# A minibinder on the strands of an H-type lectin domain

The starting design is an 89-residue minibinder that lays its strands and loops against an H-type lectin domain-containing protein from Phragmitibacter flavus. All structures and binding effects here come from a computer model, and none is measured.

Target sequence: MAASARIESLSRICMFNRTLIELNKIGNPITGDAANDEGQSTKALREGLIAAATMDRMYTASIPWKVLSSKVGVGVLTEGWNLAGVEEDTQEIRTFVVDVFFDSTFVSPPVVQLGLTGFDIDDRDSSRLTLTAENITQSGFQVLVTTWAGTRVYAAEFNWLAIGA

Starting binder: PRVRVQRYYRETEEIDEWEVEVTEAEAALIFSGNLTVEESKAIIRRLTGEQNVEAPFPFSSAEGVSVILFVRLADGKHRNLKVTLLPDN

Computed backbone of the complex, before any changes:
Amino acid sequence: MAASARIESLSRICMFNRTLIELNKIGNPITGDAANDEGQSTKALREGLIAAATMDRMYTASIPWKVLSSKVGVGVLTEGWNLAGVEEDTQEIRTFVVDVFFDSTFVSPPVVQLGLTGFDIDDRDSSRLTLTAENITQSGFQVLVTTWAGTRVYAAEFNWLAIGA
Amino acid sequence: PRVRVQRYYRETEEIDEWEVEVTEAEAALIFSGNLTVEESKAIIRRLTGEQNVEAPFPFSSAEGVSVILFVRLADGKHRNLKVTLLPDN
């Protein structure tokens, strides 16, 4: 039950909210204290976004800032999954590409942040997993899910956050 | 509504697949991202017949309306499920 309880907590954390800044509030759309860590840089980022939106309204007909986000799960049942198999005696880097399309086009390529929210990795070797956002455009981007060496990845879940005009 | 269930057997790397008719309430729950542990266990038992489910964890899919579930059974075996909402016929 202890291992189940920890996994159960992670499942509830995957709840998702499209409201600006509320994306750091996990498991409950209104409360995000764990995701909205009050560290100096997090507070400064939030204040900077508000200030930038205010400044835009003062100088031009403003284009509202928008935040788009979603949660993505991939794994052995995703077509083309190549991260669960390992060739013997190789240090091969293996990459699975996830295409993300925005349902609303940005005026220019947005800033994208990724957050790993879950994974299922074989426990007989080191856990090795990276996520990178690549080829960011006004209409979308790619997430490169990467592992290497003897690691077998059966599933990964991440959220993404895109901020721009 | 109908769902497709795909099941991956970690021990043998086999995949099987079938369809299940679910109620609208069941579909709304399955795809809500809001499952409790006990709801997840009940859904897995409902969809697959696996009775001794310990640790479900739902994932979202990059395509369509799908949920991926990690399933640990009481005997230590592992399954991964993908539950996909099918369009109406």

The binder's Q6, Y8, I15, N80 and K82 gather around a greasy target loop carrying V76 and L77. Binder R10 forms a salt bridge with target D120 and, like Y8, leans on target Y154. On the target's strands, I68 covers G73 and V74, F70 meets D120, and F59 reaches from a binder loop to G118 and E157.

## The periphery and the loop at F59

Step 1 is E21D, at a second-strand position with no lasting target contact. Introduce it and what you get is no real shift in predicted binding. The shorter acid also stays clear of the target, and a new hydrogen bond from binder S60 to target E157 makes no evident difference. E21 stays.

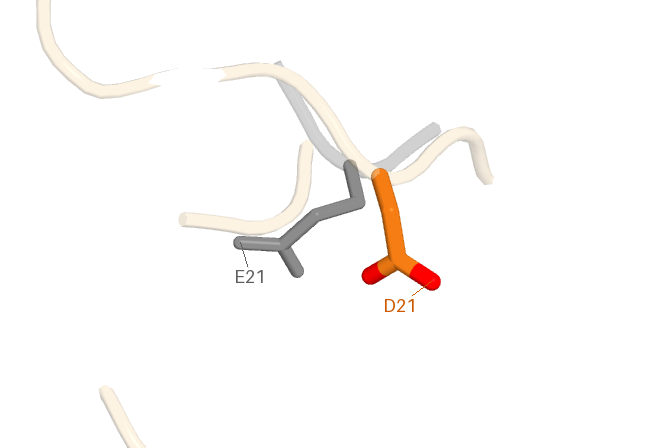
E21D, with no target residue near enough to draw; close-ups show the old side chain in gray, the new one in orange and target residues in blue. Throughout, dashed lines are the polar contacts of just the one model drawn; the text counts only contacts that most of the models share.

Step 2 is R7I+G33E+F59M. R7 grazes target L77, G33 is off the interface, and F59 rests on target G118 and E157. Once these are in the sequence, predicted affinity is about the same. I7 and E33 add no contacts, and M59 only brushes E157, so this pose seems to tolerate a flexible hydrophobic residue there. None is kept.

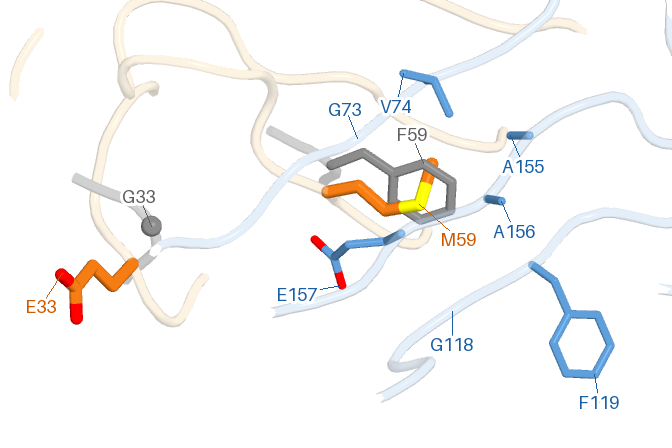
F59M and G33E, with target G118, F119, A155, A156 and E157 among the residues drawn.

## Around target V76 and L77

Step 3 is Y8R+I15M+F57L. Y8 lies against target V76, L77 and Y154, I15 touches L77, and F57 has no steady partner. Under this variant, the modelled interaction is strongly disfavoured. The model cannot place the binder reliably. Putting a charge into a hydrophobic cluster is a plausible cause, though Y8R is not tested alone.

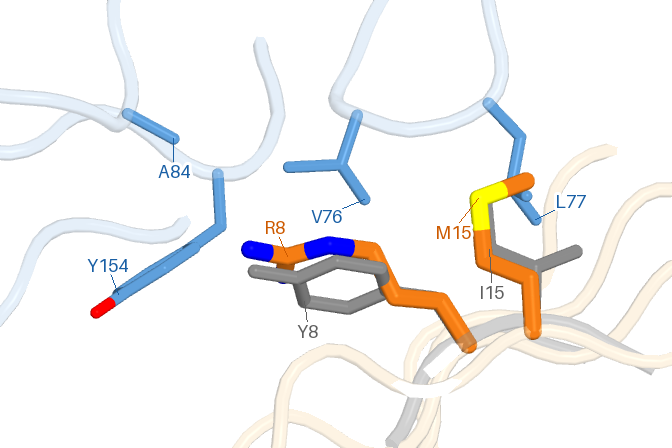
Y8R and I15M, laid onto the earlier pose beside target V76, L77 and Y154.

Step 4 is Q6V+R10P+N80Q. Q6 touches target L77, R10 holds D120 and Y154, and N80 sits on V76. Edited this way, the binder is expected to bind far less strongly. Again no trustworthy pose emerges. Proline cannot make the salt bridge and may distort its loop, but any of the replacements could contribute.

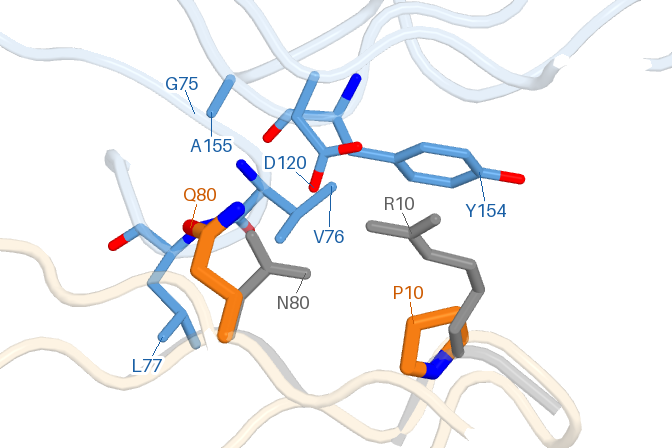
N80Q and R10P, laid onto the earlier pose near target V76, L77, D120 and Y154.

## The loop facing target K71 and E157

Step 5 is A62V, where the alanine just reaches target G73. Introduce it and computed binding hardly moves. The valine settles on target V72 as the pose shifts, with no apparent net benefit. The start remains the best design so far.

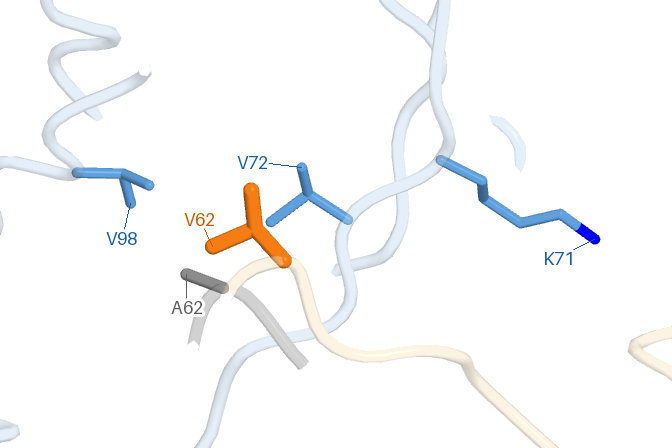
A62V beside target K71, V72 and V98.

Step 6 is N34Q+F59E. N34 is away from the interface, while F59 covers target G118 and E157. With both in the sequence, predicted affinity is lower. The pose moves, Q34 finds no partner, and E59 scarcely reaches E157. Unlike methionine, glutamate brings a negative charge toward that target acid, which may explain the decline.

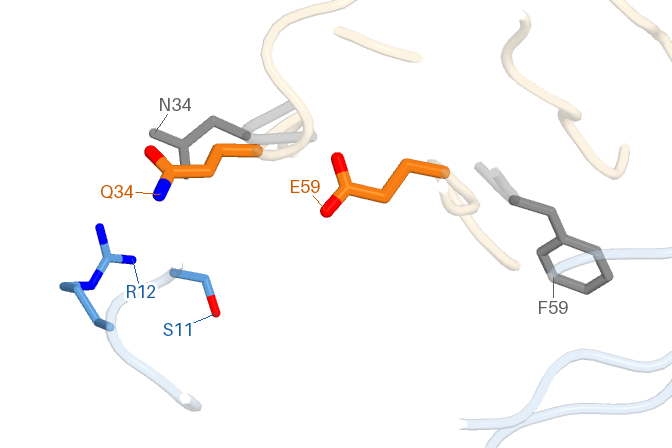
F59E and N34Q, with the old binder laid onto the new pose and target S11 and R12 drawn.

Step 7 is F57R+S60A. F57 makes no stable contact, and S60 skims target K71 and E157. Under this pair, the modelled interaction is favoured, giving a new best design so far.

In a shifted pose, R57 forms a salt bridge with target E157, though it also nears the positive K71. A60 rests on K71, and its backbone hydrogen-bonds to target G73 and E157. F59 now spreads across target G118, F119, A155, A156 and E157. The loop appears better seated, but the credit cannot be split between the replacements.

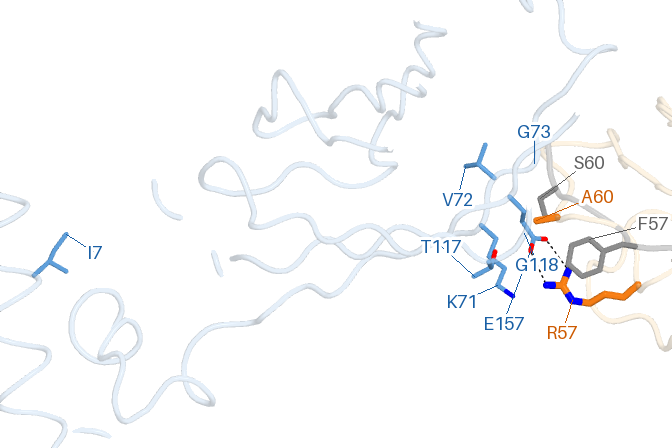
S60A and F57R, with target K71, G73 and E157 among the residues drawn.

Step 8 is F59V+N80Q+L81D. F59 has that broad footprint, N80 touches target V76, and L81 grazes L77. So edited, the binder is predicted to bind much less strongly. Q80 gains a hydrogen bond to the backbone of target Y154, but V59 reaches only E157, and binder Y8 loses Y154. D81 still only grazes L77. Valine may be too small for the patch, and aspartate, a poor strand former, may unsettle the fourth strand.

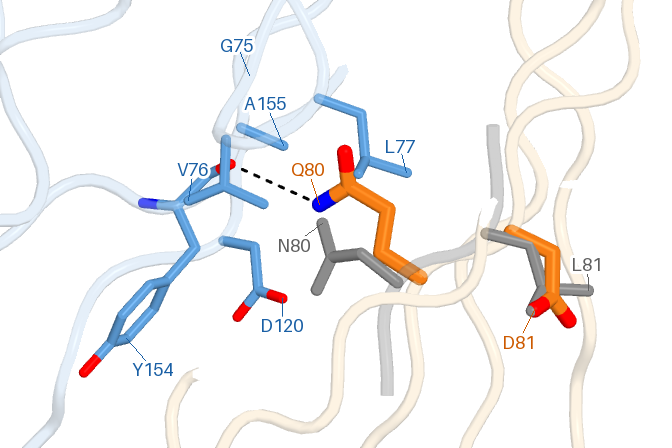
N80Q and L81D near target V76, L77, D120 and Y154.

## Around target D120 and Y154

Step 9 is R10N, replacing the arginine that pairs with target D120 and lies on Y154. Introduce it and what you get is a steep decline in predicted binding. Asparagine manages a hydrogen bond to D120, but the salt bridge and the Y154 packing are gone. This lone replacement suggests the site needs arginine's charge, its reach, or both.

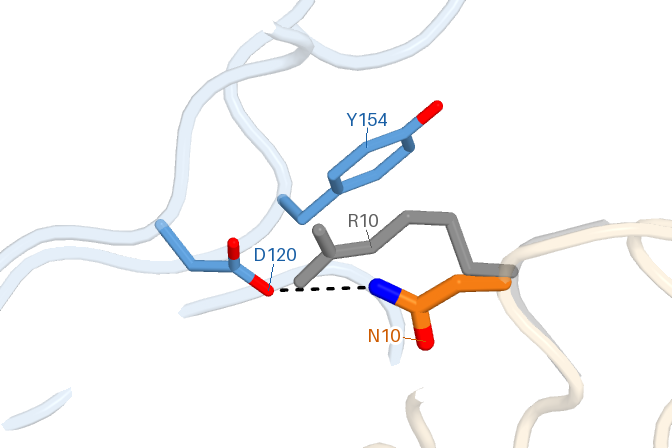
R10N near target D120 and Y154, with the old binder laid onto the new pose.

Step 10 is R10S+R57H, changing the arginines that pair with target D120 and E157, respectively. Once both are in, computed affinity is far lower. S10 just brushes target Y154 and H57 has no steady partner. The binder shifts, bringing its R72 to target D123 and its H78 to D120 and Y154, while N80 leaves V76 and K82 loses a hydrogen bond to L77. The new contacts apparently cannot replace the old ones.

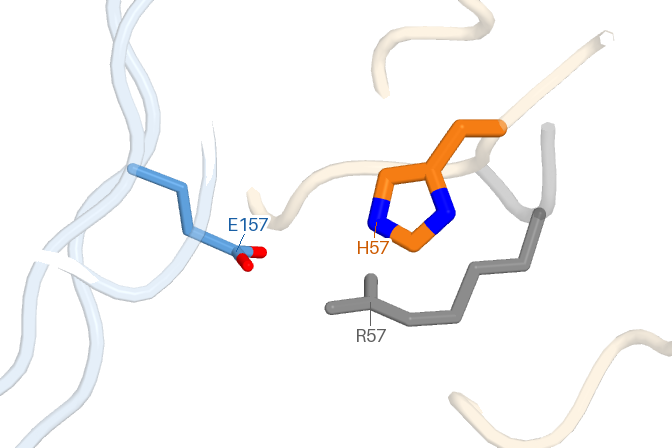
R57H near target E157, with the old binder laid onto the new pose.

Step 11 is Y8W, at the ring lying against target V76, L77 and Y154. Under this variant, the predicted interaction is disfavoured. Tryptophan touches the same residues, so the contacts do not explain the loss. Its bulk may simply fit less well.

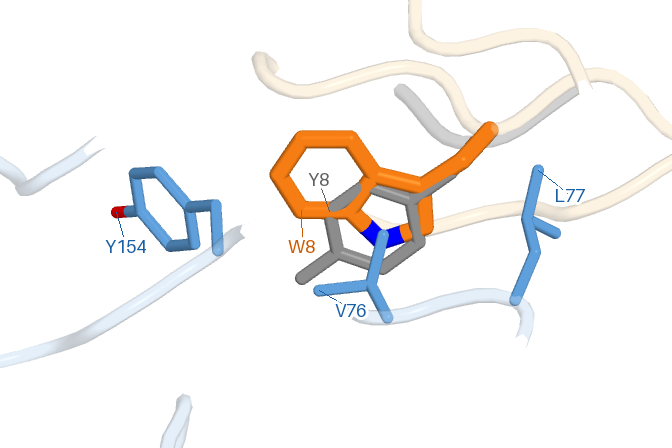
Y8W against target V76, L77 and Y154.

## The binder's third and fourth strands

Step 12 is N80Q alone, at the asparagine resting on target V76. With this replacement, the binder is expected to bind more strongly, and it becomes the best design so far. Glutamine keeps V76, and its extra methylene probably enables the new hydrogen bond to the backbone of target Y154. That points to its companions as the likely trouble in steps 4 and 8.

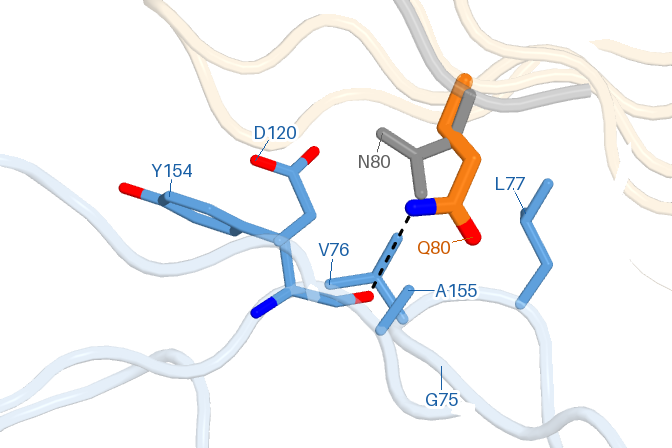
N80Q with target V76, Y154 and their neighbours.

Step 13 is R72Y+Q80N. Binder R72 has no regular target contact, while Q80 touches target V76 and bonds to Y154. Introduce the pair and modelled binding declines. Y72 only skims target D120, and N80 keeps V76 but trades the Y154 bond for one to D120. Binder A62 also loses a backbone hydrogen bond with target G73. Either lost bond could matter.

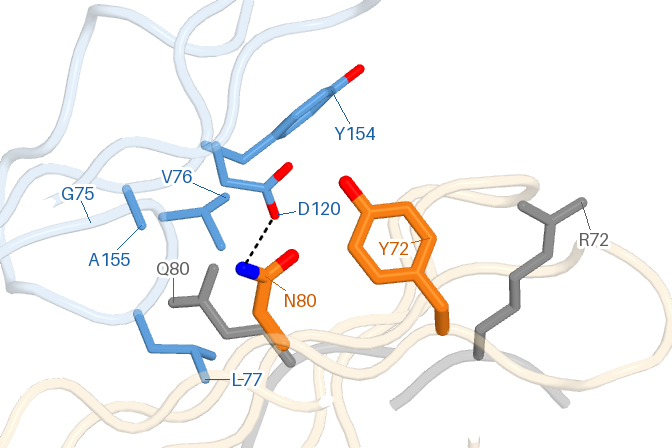
Q80N and R72Y near target V76, D120 and Y154.

Step 14 is S61A+R72Y+Q80N, the same pair plus a change to a serine that grazes target G73. Once all three are in the sequence, predicted affinity is higher than that of the step 12 design, and they are carried forward.

A61 still only grazes G73, Y72 has no steady contact, and N80 keeps just V76. The larger change is in the third strand, which seems to slip by one residue: binder L69 takes over target G73 and V74 from I68, and binder V71 meets target D120. Only S61A separates this variant from step 13, so it makes the difference in this background, perhaps by altering how the loop leads into the strand.

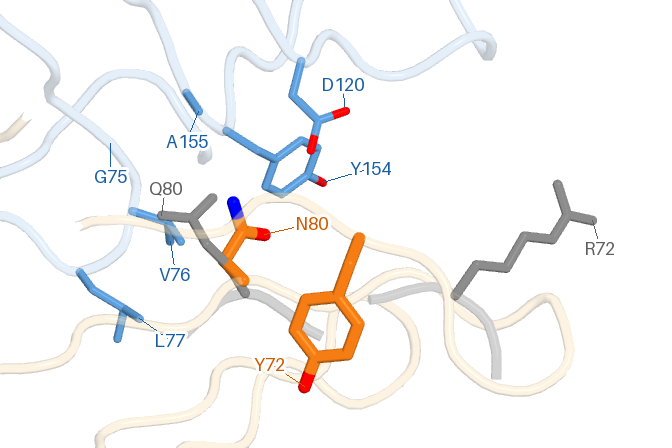
Q80N and R72Y, with target V76, L77, D120 and Y154 among the residues drawn.

Step 15 is V71Y, at the binder valine now touching target D120. Under this variant, the computed interaction is heavily disfavoured. Y71 makes no lasting contact, L69 leaves target G73 and V74, and I68 and F70 return to the interface. The large ring probably does not fit, pushing the strand back toward its earlier arrangement.

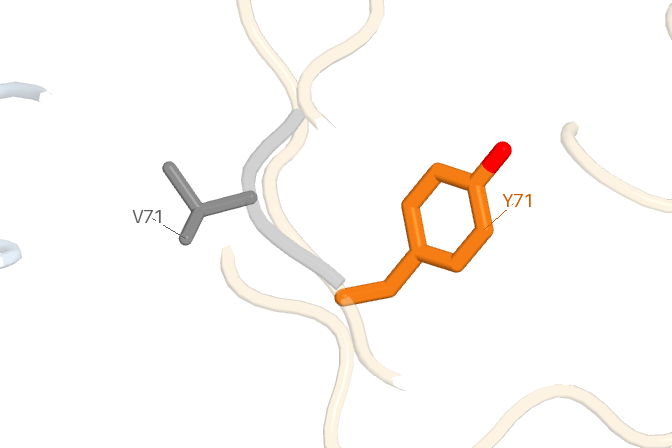
V71Y, with the old binder laid onto the new pose and no target residue near enough to draw.

Step 16 is R10M+F59L+L69Y. R10 holds target D120 and Y154, F59 spans the patch from G118 to E157, and L69 covers G73 and V74. Edited this way, the binder is predicted to bind far less strongly. Y69 lies along target V74, G75 and L77 and hydrogen-bonds to the backbone of V76 and L77, while N80 gains L77. But M10 keeps only Y154, and L59 only E157. Losing the salt bridge and the broad ring packing probably outweighs the gains.

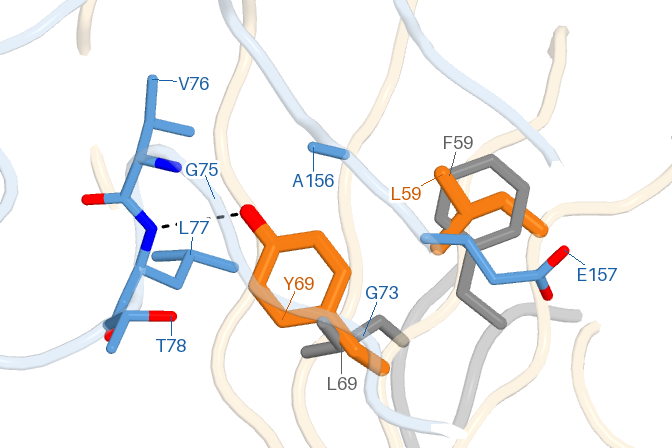
F59L and L69Y, with target G73, V76, L77 and E157 among the residues drawn.

## The whole interface

The best design overall comes from step 14 and differs from the start by F57R+S60A+S61A+R72Y. It is predicted to bind far better than the start, with a confidently modelled interface.

Final binder: PRVRVQRYYRETEEIDEWEVEVTEAEAALIFSGNLTVEESKAIIRRLTGEQNVEAPRPFAAAEGVSVILFVYLADGKHRNLKVTLLPDN

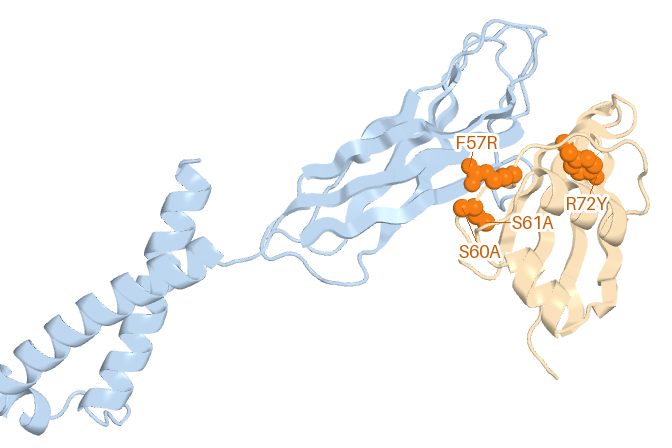
The final complex, with the target in pale blue, the binder in pale orange and the side chains that differ from the start as orange spheres.

The predictions favor a long, positive side chain at binder position 10, pairing with target D120 and lying on Y154. Every variant without that arginine fares far worse. Around target V76 and L77, they favor tyrosine over tryptophan at position 8, supported by Q6, I15, N80 and K82. Glutamine at 80 helps in one background, though the best design has asparagine.

On the target's strands, the favored binder lays F59 across G118, F119 and A155 to E157. It has alanines at 60 and 61, the first introduced together with R57, and backbone hydrogen bonds from A60 and A62 to target G73. Aliphatic L69 covers target G73 and V74, and compact V71 meets D120.

The predictions argue against a bulky ring at binder position 71 and, less firmly because those replacements come in groups, against a charge at 8, an acid at 59 or 81, and a smaller residue at 59 once the loop is seated.